# Side-chain changes in a minibinder against TusB

The site on sulfurtransferase complex subunit TusB, from a Theionarchaea archaeon, mixes aliphatic and aromatic side chains with acidic ones. A binder must cover this surface without paying too much to strip water from its charged groups. All structures and outcomes described here come from computation, not measurement.

Target sequence, possibly one domain of the protein: MLYIVNKSPYSSHSLESCLKIAKEGDSVLLIEDGVLGVSHELVSKTQEKGISVYVLEADAHARGIQSPIPVVDYGGFVDLVAADGVVTWS

Starting design, a 94-residue minibinder: SSFVDRLRRLIESNPDPEDAVKDISEDDVDRLLDEAEADPDIDPADIYVVLVAVVYFLAHGGSPDDPAAVRRQARMIRRLRRLWRRFKAQQAQQ

Structure prediction before any mutation:
């Protein structure tokens, strides 16, 4: 399952709630304001559960963020959605 | 193609792609997909426009609690996947 999180973990529980549902082998993609959370401890906790976490390059660039976690462009996004079912977590 | 061209120019003039497409409708996305699917030699710039629009629509196109929205997302993803696979195949042959 791919979970798309578009809200910052500093202002929303979206990522925390997503973590309660997501399982090993799932993926999380941070988009829009969700990219503000690239250094948040919830990302490390998510990765420790065997969940892959990605950042959409365009949204990180728009916000001046250099991501310490894997970055995907729009082609990489399509590859992620093609591999599994998608749930938007807002 | 003039709709794709207009949207491409809007995206190129905006540093945040989601702001460029925030008022896009489902009908606009369907039109973009229709135009892209009908173009056997789709340009990378035009495929980029389609990807931006679909990403935004998936992020904002409905609630997971709404079965109709879930079905619309599923259809959109299938169309995008098929289009993307065709585009990658074309690029591999070039």
């Amino acid at each position: 399952m791919l979970y798309i999180v578009n809200k910052s973990p500093y202002s929303s529980h979206s990522l925390e709630s997503c973590l309660k549902i997501a399982k090993e082998g799932d993926s999380v993609l941070l988009i829009e304001d969700g990219v503000l959370g690239v250094s948040h401890e919830l990302v490390s906790k998510t990765q420790e559960k065997g969940i892959s976490v990605y950042v959409l390059e365009a949204d990180a660039h728009a916000r001046g963020i250099q991501s310490p976690i894997p970055v995907v462009d729009y082609g990489g996004f399509v590859d992620l959605v093609a591999a599994d079912g998608v749930v938007t977590w807002s | 193609s003039s709709f794709v061209d207009r949207l491409r120019r809007l995206i190129e003039s905006n540093p945040d792609p989601e702001d460029a497409v925030k008022d896009i409708s489902e009908d606009d996305v369907d039109r973009l997909l229709d135009e892209a699917e009908a173009d056997p030699d789709i340009d990378p710039a035009d495929i980029y426009v389609v990807l931006v629009a679909v990403v935004y629509f998936l992020a904002h196109g409905g609630s997971p609690d709404d079965p109709a929205a879930v079905r619309r997302q599923a259809r959109m993803i299938r169309r995008l996947r098929r289009l993307w696979r065709r585009f990658k195949a074309q690029q591999a042959q070039q």

The binder meets the target through helices 3 and 4 and a loop containing residues 16 to 18. Each round mutates the best binder so far, called the reference, and is compared with it.

## Round 1: p.Glu18Leu and p.Val55Gly

Binder loop residue Glu18 lies near the like charges of target Glu32 and Asp59, while Val55 in helix 3 rests on target Tyr74 and Phe77. Replacing both is predicted to be damaging, and the complex cannot be modelled reliably. Glycine may cost both packing and helix stability, although the mutations are not separated.

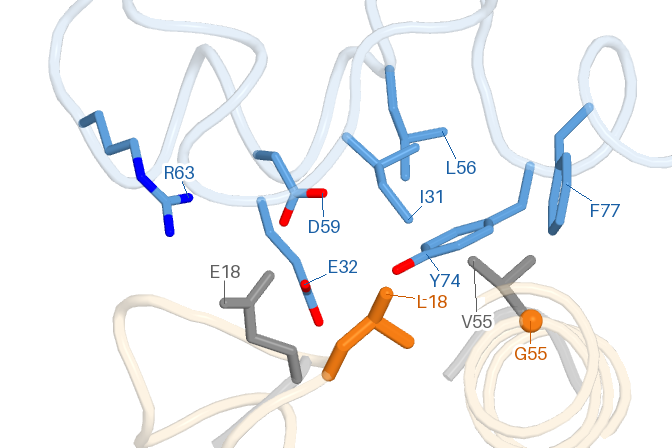
p.Glu18Leu and p.Val55Gly near target Glu32, Asp59, Tyr74 and Phe77, with old side chains gray, new ones orange and target residues blue. Each close-up shows one of several predicted models, with close polar atoms joined by dashes; some don't hold up in repeat predictions, and the text doesn't count them.

## Round 2: p.Leu51Met and p.Val55Leu

In helix 3, Leu51 touches target Tyr74 and Val78, and Val55 touches target Tyr74 and Phe77. The variant is far more likely to bind, by the model, and becomes the reference. Both positions keep their partners, and Leu55 also reaches target Ile31 and Leu56. Longer side chains may fit this hydrophobic patch better, but neither can be credited alone.

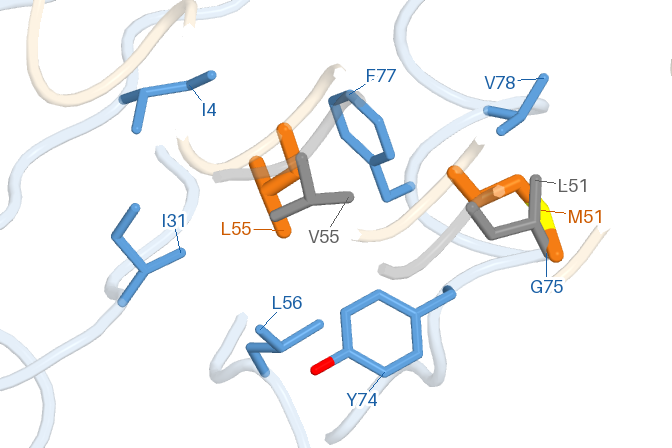
p.Leu51Met and p.Val55Leu with target Ile31, Leu56, Tyr74, Phe77 and Val78.

## Round 3: p.Ala59Ser and p.Trp84Arg

Ala59 in helix 3 grazes target Asn6, Ile31, Thr88 and Ser90. Trp84 in helix 4 covers target Gly75 and Val78 and hydrogen-bonds to Asp79. The pair of mutations is predicted to be severely damaging. Arg84 forms a salt bridge with Asp79 but leaves Gly75, and the binder shifts, parting Met51 from target Tyr74 and Leu55 from target Leu56. The disturbed packing may outweigh the new charge pair.

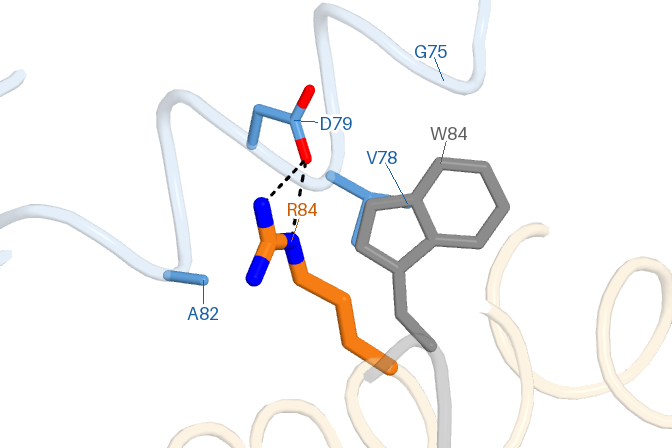
p.Trp84Arg beside target Gly75, Val78 and Asp79.

## Round 4: p.Ala59Thr

Here the lightly contacting Ala59 changes alone. By the model, the variant is less likely to bind. Thr59 presses against target Ile4 and Ile31, while binder Leu55 loses target Leu56 and binder Leu58 loses its backbone hydrogen bond to target Thr88. The larger, branched side chain probably nudges helix 3 out of place.

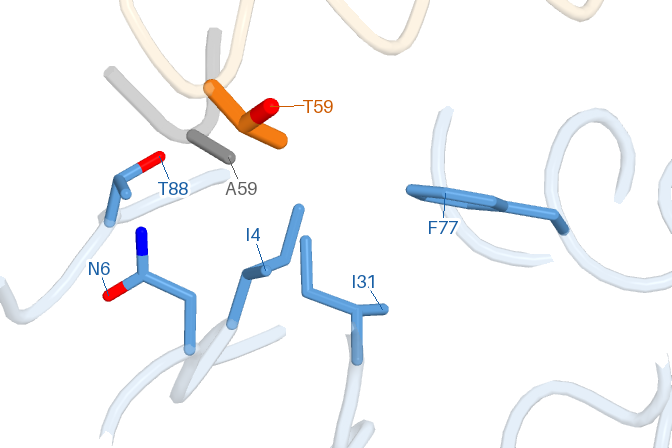
p.Ala59Thr among target Ile4, Ile31 and Thr88.

## Round 5: p.Gly62Ala and p.Arg81Met

Binder loop residue Gly62 has no persistent partner, and Arg81 in helix 4 leans on target Ala82. The combination is predicted to be highly damaging. Ala62 also lacks a steady partner, Met81 adds target Val78, and binder Pro64 meets target Val87. However, binder Trp84 and Lys88 lose their hydrogen bond and salt bridge to target Asp79, which may explain the decline.

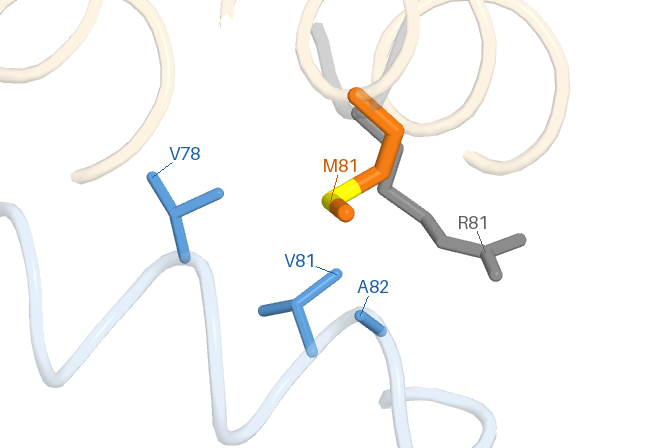
p.Arg81Met facing target Val78, Val81 and Ala82.

## Round 6: p.His60Asn

His60 in helix 3 lies against target Glu32 and hydrogen-bonds to it. Asparagine is predicted to be tolerated, with about the same result, so the reference stands. Asn60 only brushes target Asn6 and Glu32, suggesting that the hydrogen bond brings little net benefit.

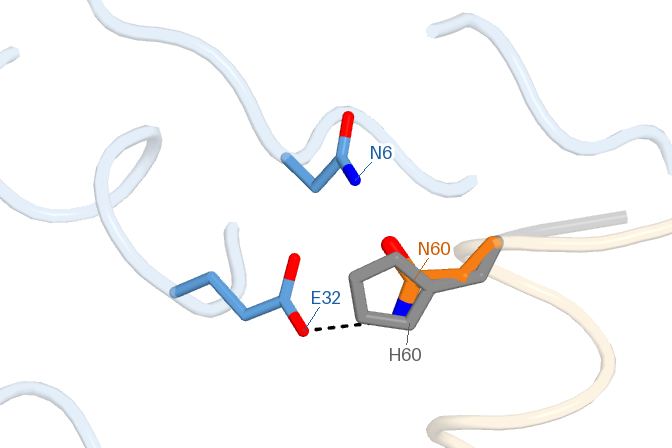
p.His60Asn next to target Asn6 and Glu32.

## Round 7: p.Asp16Asn and p.Ala59Thr

Binder loop residue Asp16 sits near the similarly charged target Asp59, and binder Ala59 skims target Ile31 and its neighbours. The model makes this variant less likely to bind. Both new residues make only faint contacts, while Leu55 loses target Leu56 and Ile77 loses target Val86. Threonine's cost may mask any relief of charge repulsion.

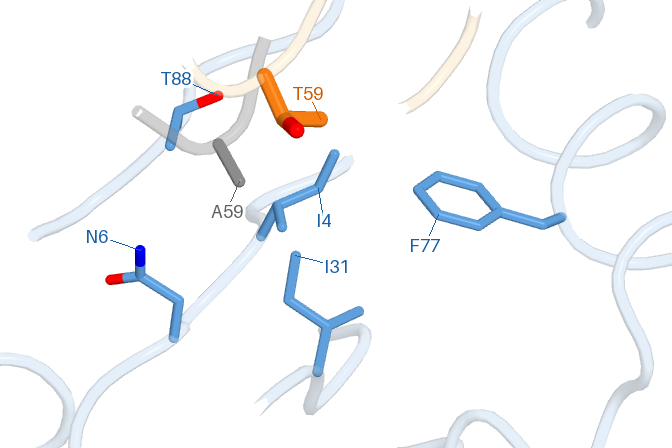
p.Ala59Thr with target Ile4, Ile31, Phe77 and Thr88.

## Round 8: p.Leu55Phe and p.His60Phe

Binder Leu55 nestles among target Ile31, Leu56, Tyr74 and Phe77, and binder His60 bonds to target Glu32. With two phenylalanines, the design is much less likely to bind, by the model, and its placement is uncertain. A rigid ring may crowd position 55, and Phe60 offers the carboxylate no polar partner.

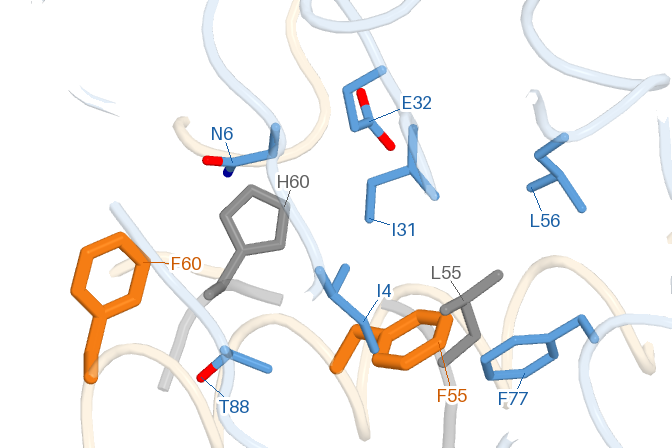
p.Leu55Phe and p.His60Phe near target Ile31, Glu32, Leu56 and Phe77.

## Round 9: p.Leu55Val and p.Leu80Arg

Leu55 occupies the hydrophobic patch, and Leu80 in helix 4 contacts target Val78. These mutations are predicted to be strongly damaging, and no dependable complex emerges. Since the starting design accommodates Val55, a charge placed against Val78 is the likelier cause, though it is not tested alone.

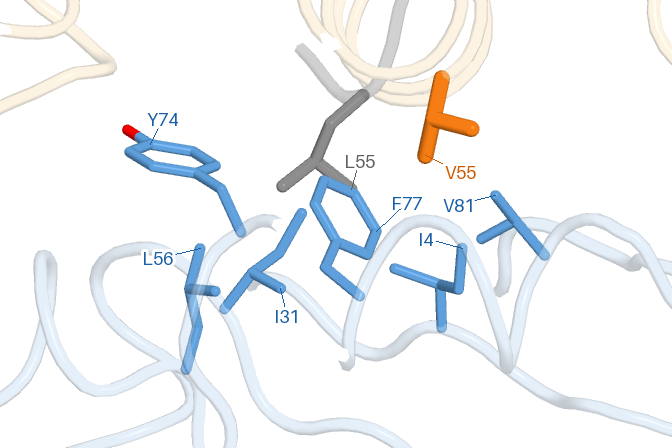
p.Leu55Val amid target Ile31, Leu56, Tyr74 and Phe77.

## Round 10: p.Tyr48Trp and p.Leu55His

Tyr48 and Leu55, both in helix 3, share target Tyr74 as a partner. Their replacement leaves the design far less likely to bind, by the model. No trustworthy arrangement is available to inspect, but burial of a polar histidine or the bulk of tryptophan could be responsible.

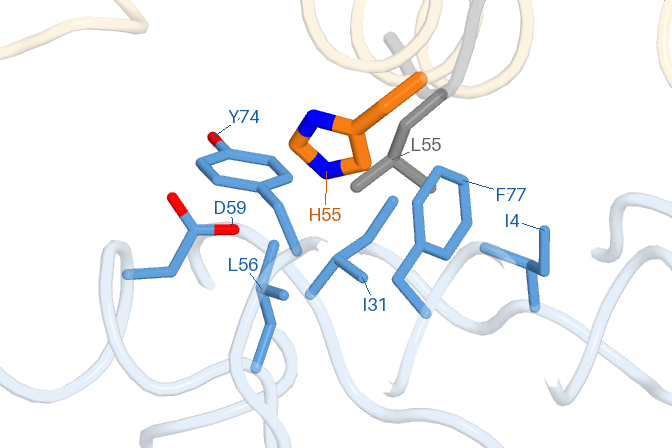
p.Leu55His with target Ile31, Leu56, Tyr74 and Phe77.

## Round 11: p.Leu58Thr

Leu58 in helix 3 makes a backbone hydrogen bond to target Thr88. Threonine here is predicted to be damaging. The bond survives, but binder Leu55 loses target Leu56 and Tyr74. A β-branched residue, less suited to a helix, may alter how nearby side chains are presented.

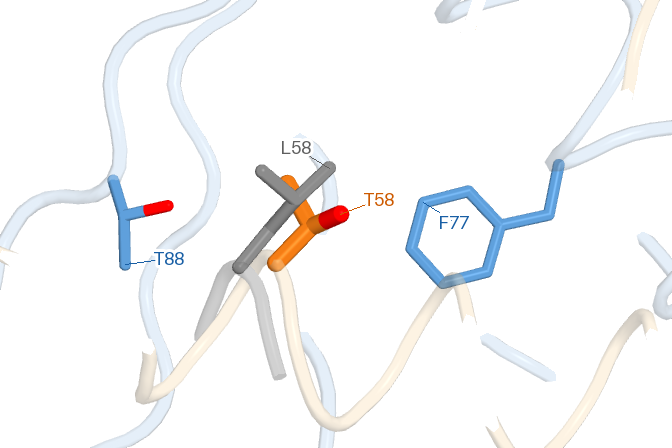
p.Leu58Thr beside target Phe77 and Thr88.

## Round 12: p.Val52Gln and p.Arg81Val

Val52 in helix 3 touches target Tyr74, and Arg81 in helix 4 touches target Ala82. Together the mutations are predicted to be advantageous, and both enter the reference. Each position retains its partner, while binder Tyr48 gains packing and a hydrogen bond with target Asp73, and binder Pro17 meets target Ala62. The benefit may therefore come indirectly, from a small reseating of the binder.

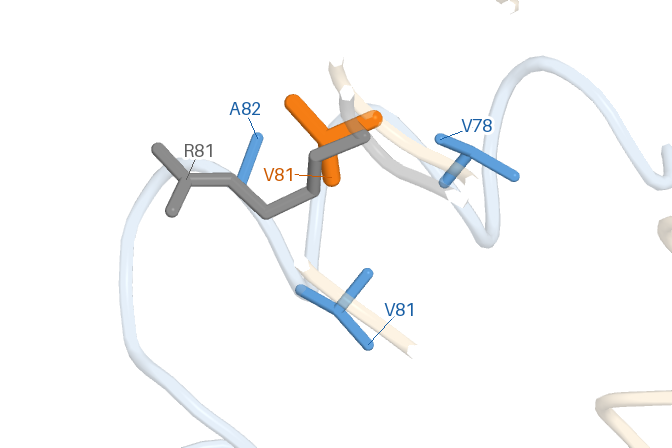
p.Arg81Val opposite target Val78, Val81 and Ala82.

## Round 13: p.Glu18Ala

Binder loop residue Glu18 forms a salt bridge with target Arg63 but lies close to target Glu32 and Asp59. The alanine variant is more likely to bind, by the model, and is the new reference. Ala18 still touches Glu32, although Leu55 loses target Ile31. Relief of repulsion apparently outweighs the lost salt bridge.

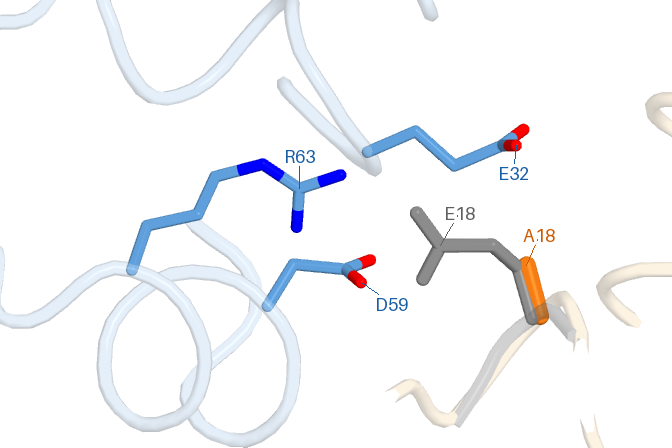
p.Glu18Ala near target Glu32, Asp59 and Arg63.

## Round 14: p.Gln52Val and p.Leu55Val

Binder Gln52 contacts target Tyr74, and binder Leu55 contacts target Leu56, Tyr74 and Phe77. Restoring both valines is predicted to be tolerated, without clear gain, and the reference is kept. Val55 no longer reaches Leu56 and Tyr48 leaves target Asp73, but binder Val54 and Leu58 pick up Phe77, and binder Tyr56 hydrogen-bonds to Tyr74. These gains may compensate, so neither Gln52 nor Leu55 appears essential here.

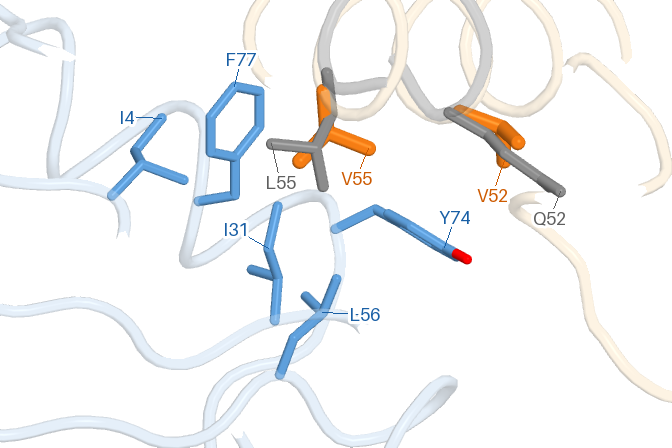
p.Gln52Val and p.Leu55Val with target Leu56, Tyr74 and Phe77.

## Round 15: p.Tyr56His and p.Ala59Thr

Tyr56 in helix 3 spans target Ile31, Glu32, Asp59 and Tyr74, hydrogen-bonding to Asp59, whereas binder Ala59 makes only glancing contacts. The double mutation is predicted to be severely damaging. His56 scarcely reaches Glu32, Thr59 meets target Asn6 and Ile31, and binder Tyr48 loses packing. The decline exceeds that from threonine alone in an earlier reference, suggesting that the tyrosine matters.

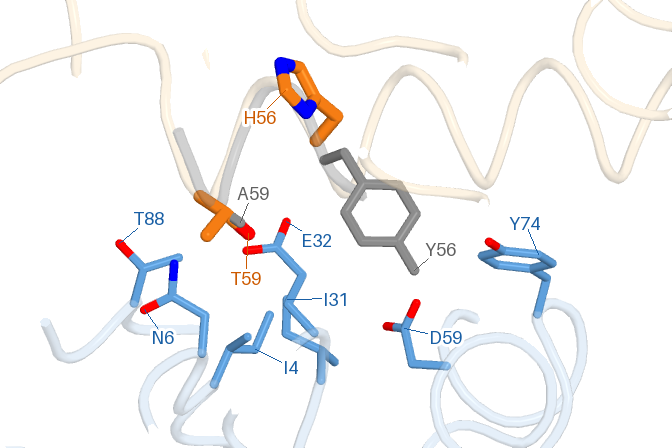
p.Tyr56His and p.Ala59Thr among target Asn6, Ile31, Glu32, Asp59 and Tyr74.

## Round 16: p.Pro40Gly and p.Ala59Thr

Pro40, in a binder loop, has no lasting target contact, and Ala59 grazes target Asn6, Ile31, Glu32 and Thr88. By the model, the resulting design is less likely to bind. Gly40 gains no steady partner, and Thr59 settles against Ile31 and Thr88. Binder Leu55 and Leu58 gain contacts, but Leu55 loses target Leu56 and Tyr48 loses packing against target Asp73 and Gly75, again consistent with a displaced helix.

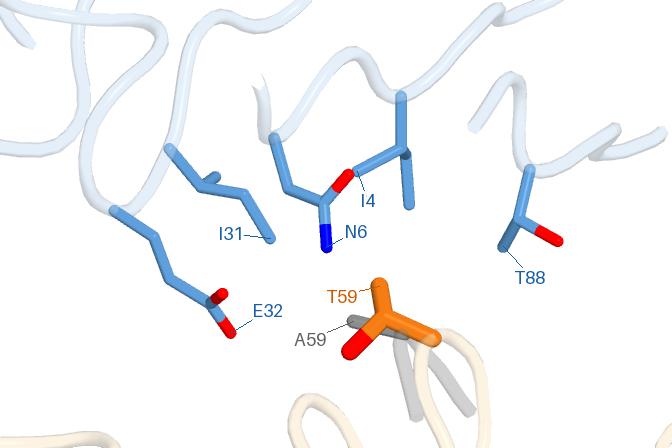
p.Ala59Thr beside target Asn6, Ile31, Glu32 and Thr88.

## Round 17: p.Ala59Thr and p.Trp84Arg

Binder Ala59 has the same light contacts, and Trp84 engages target Gly75, Val78 and Asp79. Changing both is predicted to be damaging. Thr59 touches target Ile4, and Arg84 keeps tryptophan's partners, forming a salt bridge with Asp79. Binder Tyr48 loses Gly75, and binder Tyr56 loses target Ile31. Threonine could account for the decline, leaving arginine's own effect unresolved.

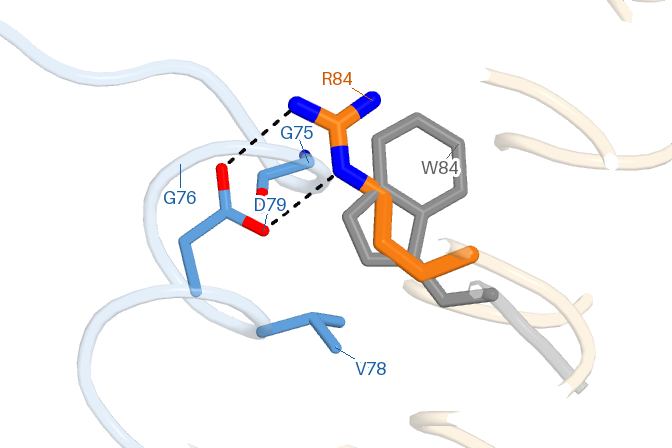
p.Trp84Arg with target Gly75, Val78 and Asp79.

## Final design: p.Glu18Ala, p.Leu51Met, p.Val52Gln, p.Val55Leu and p.Arg81Val

The best design is the reference from round 13. By the model, it is far more likely to bind than the starting design, and its interface is predicted with confidence.

Final sequence: SSFVDRLRRLIESNPDPADAVKDISEDDVDRLLDEAEADPDIDPADIYVVMQAVLYFLAHGGSPDDPAAVRRQARMIRRLVRLWRRFKAQQAQQ

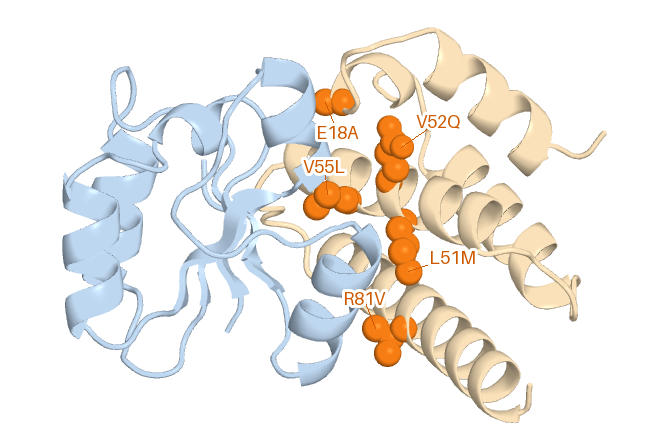
The whole final complex, with the target pale blue, the binder pale orange and side chains that differ from the start as orange spheres.

The predictions favor a nonpolar centre over target Tyr74, Phe77 and Val78, supplied by binder Met51, Leu55 and Leu80. Binder Ile77 and Val81 extend it to target Val86 and Ala82, respectively. Position 55 suits a medium aliphatic side chain, either leucine or valine, and position 52 accepts glutamine or valine.

Around this centre, the favored design meets the target's acids with aromatic hydrogen-bond donors: binder Tyr48 with target Asp73, Tyr56 with target Asp59, and Trp84 with target Asp79, which also pairs with binder Lys88. Position 60 accepts histidine or asparagine. Small, neutral alanine is preferred to glutamate at position 18, and it also suits position 59.

The predictions argue most directly against an acid at 18 and threonine at 58 or 59. Glycine, histidine or phenylalanine at 55, histidine at 56 and arginine at 80 also look unfavorable, although each appears only alongside another mutation. Throughout, a new local contact tends to bring no predicted benefit when it unsettles helix 3 or breaks the bonds to target Asp79.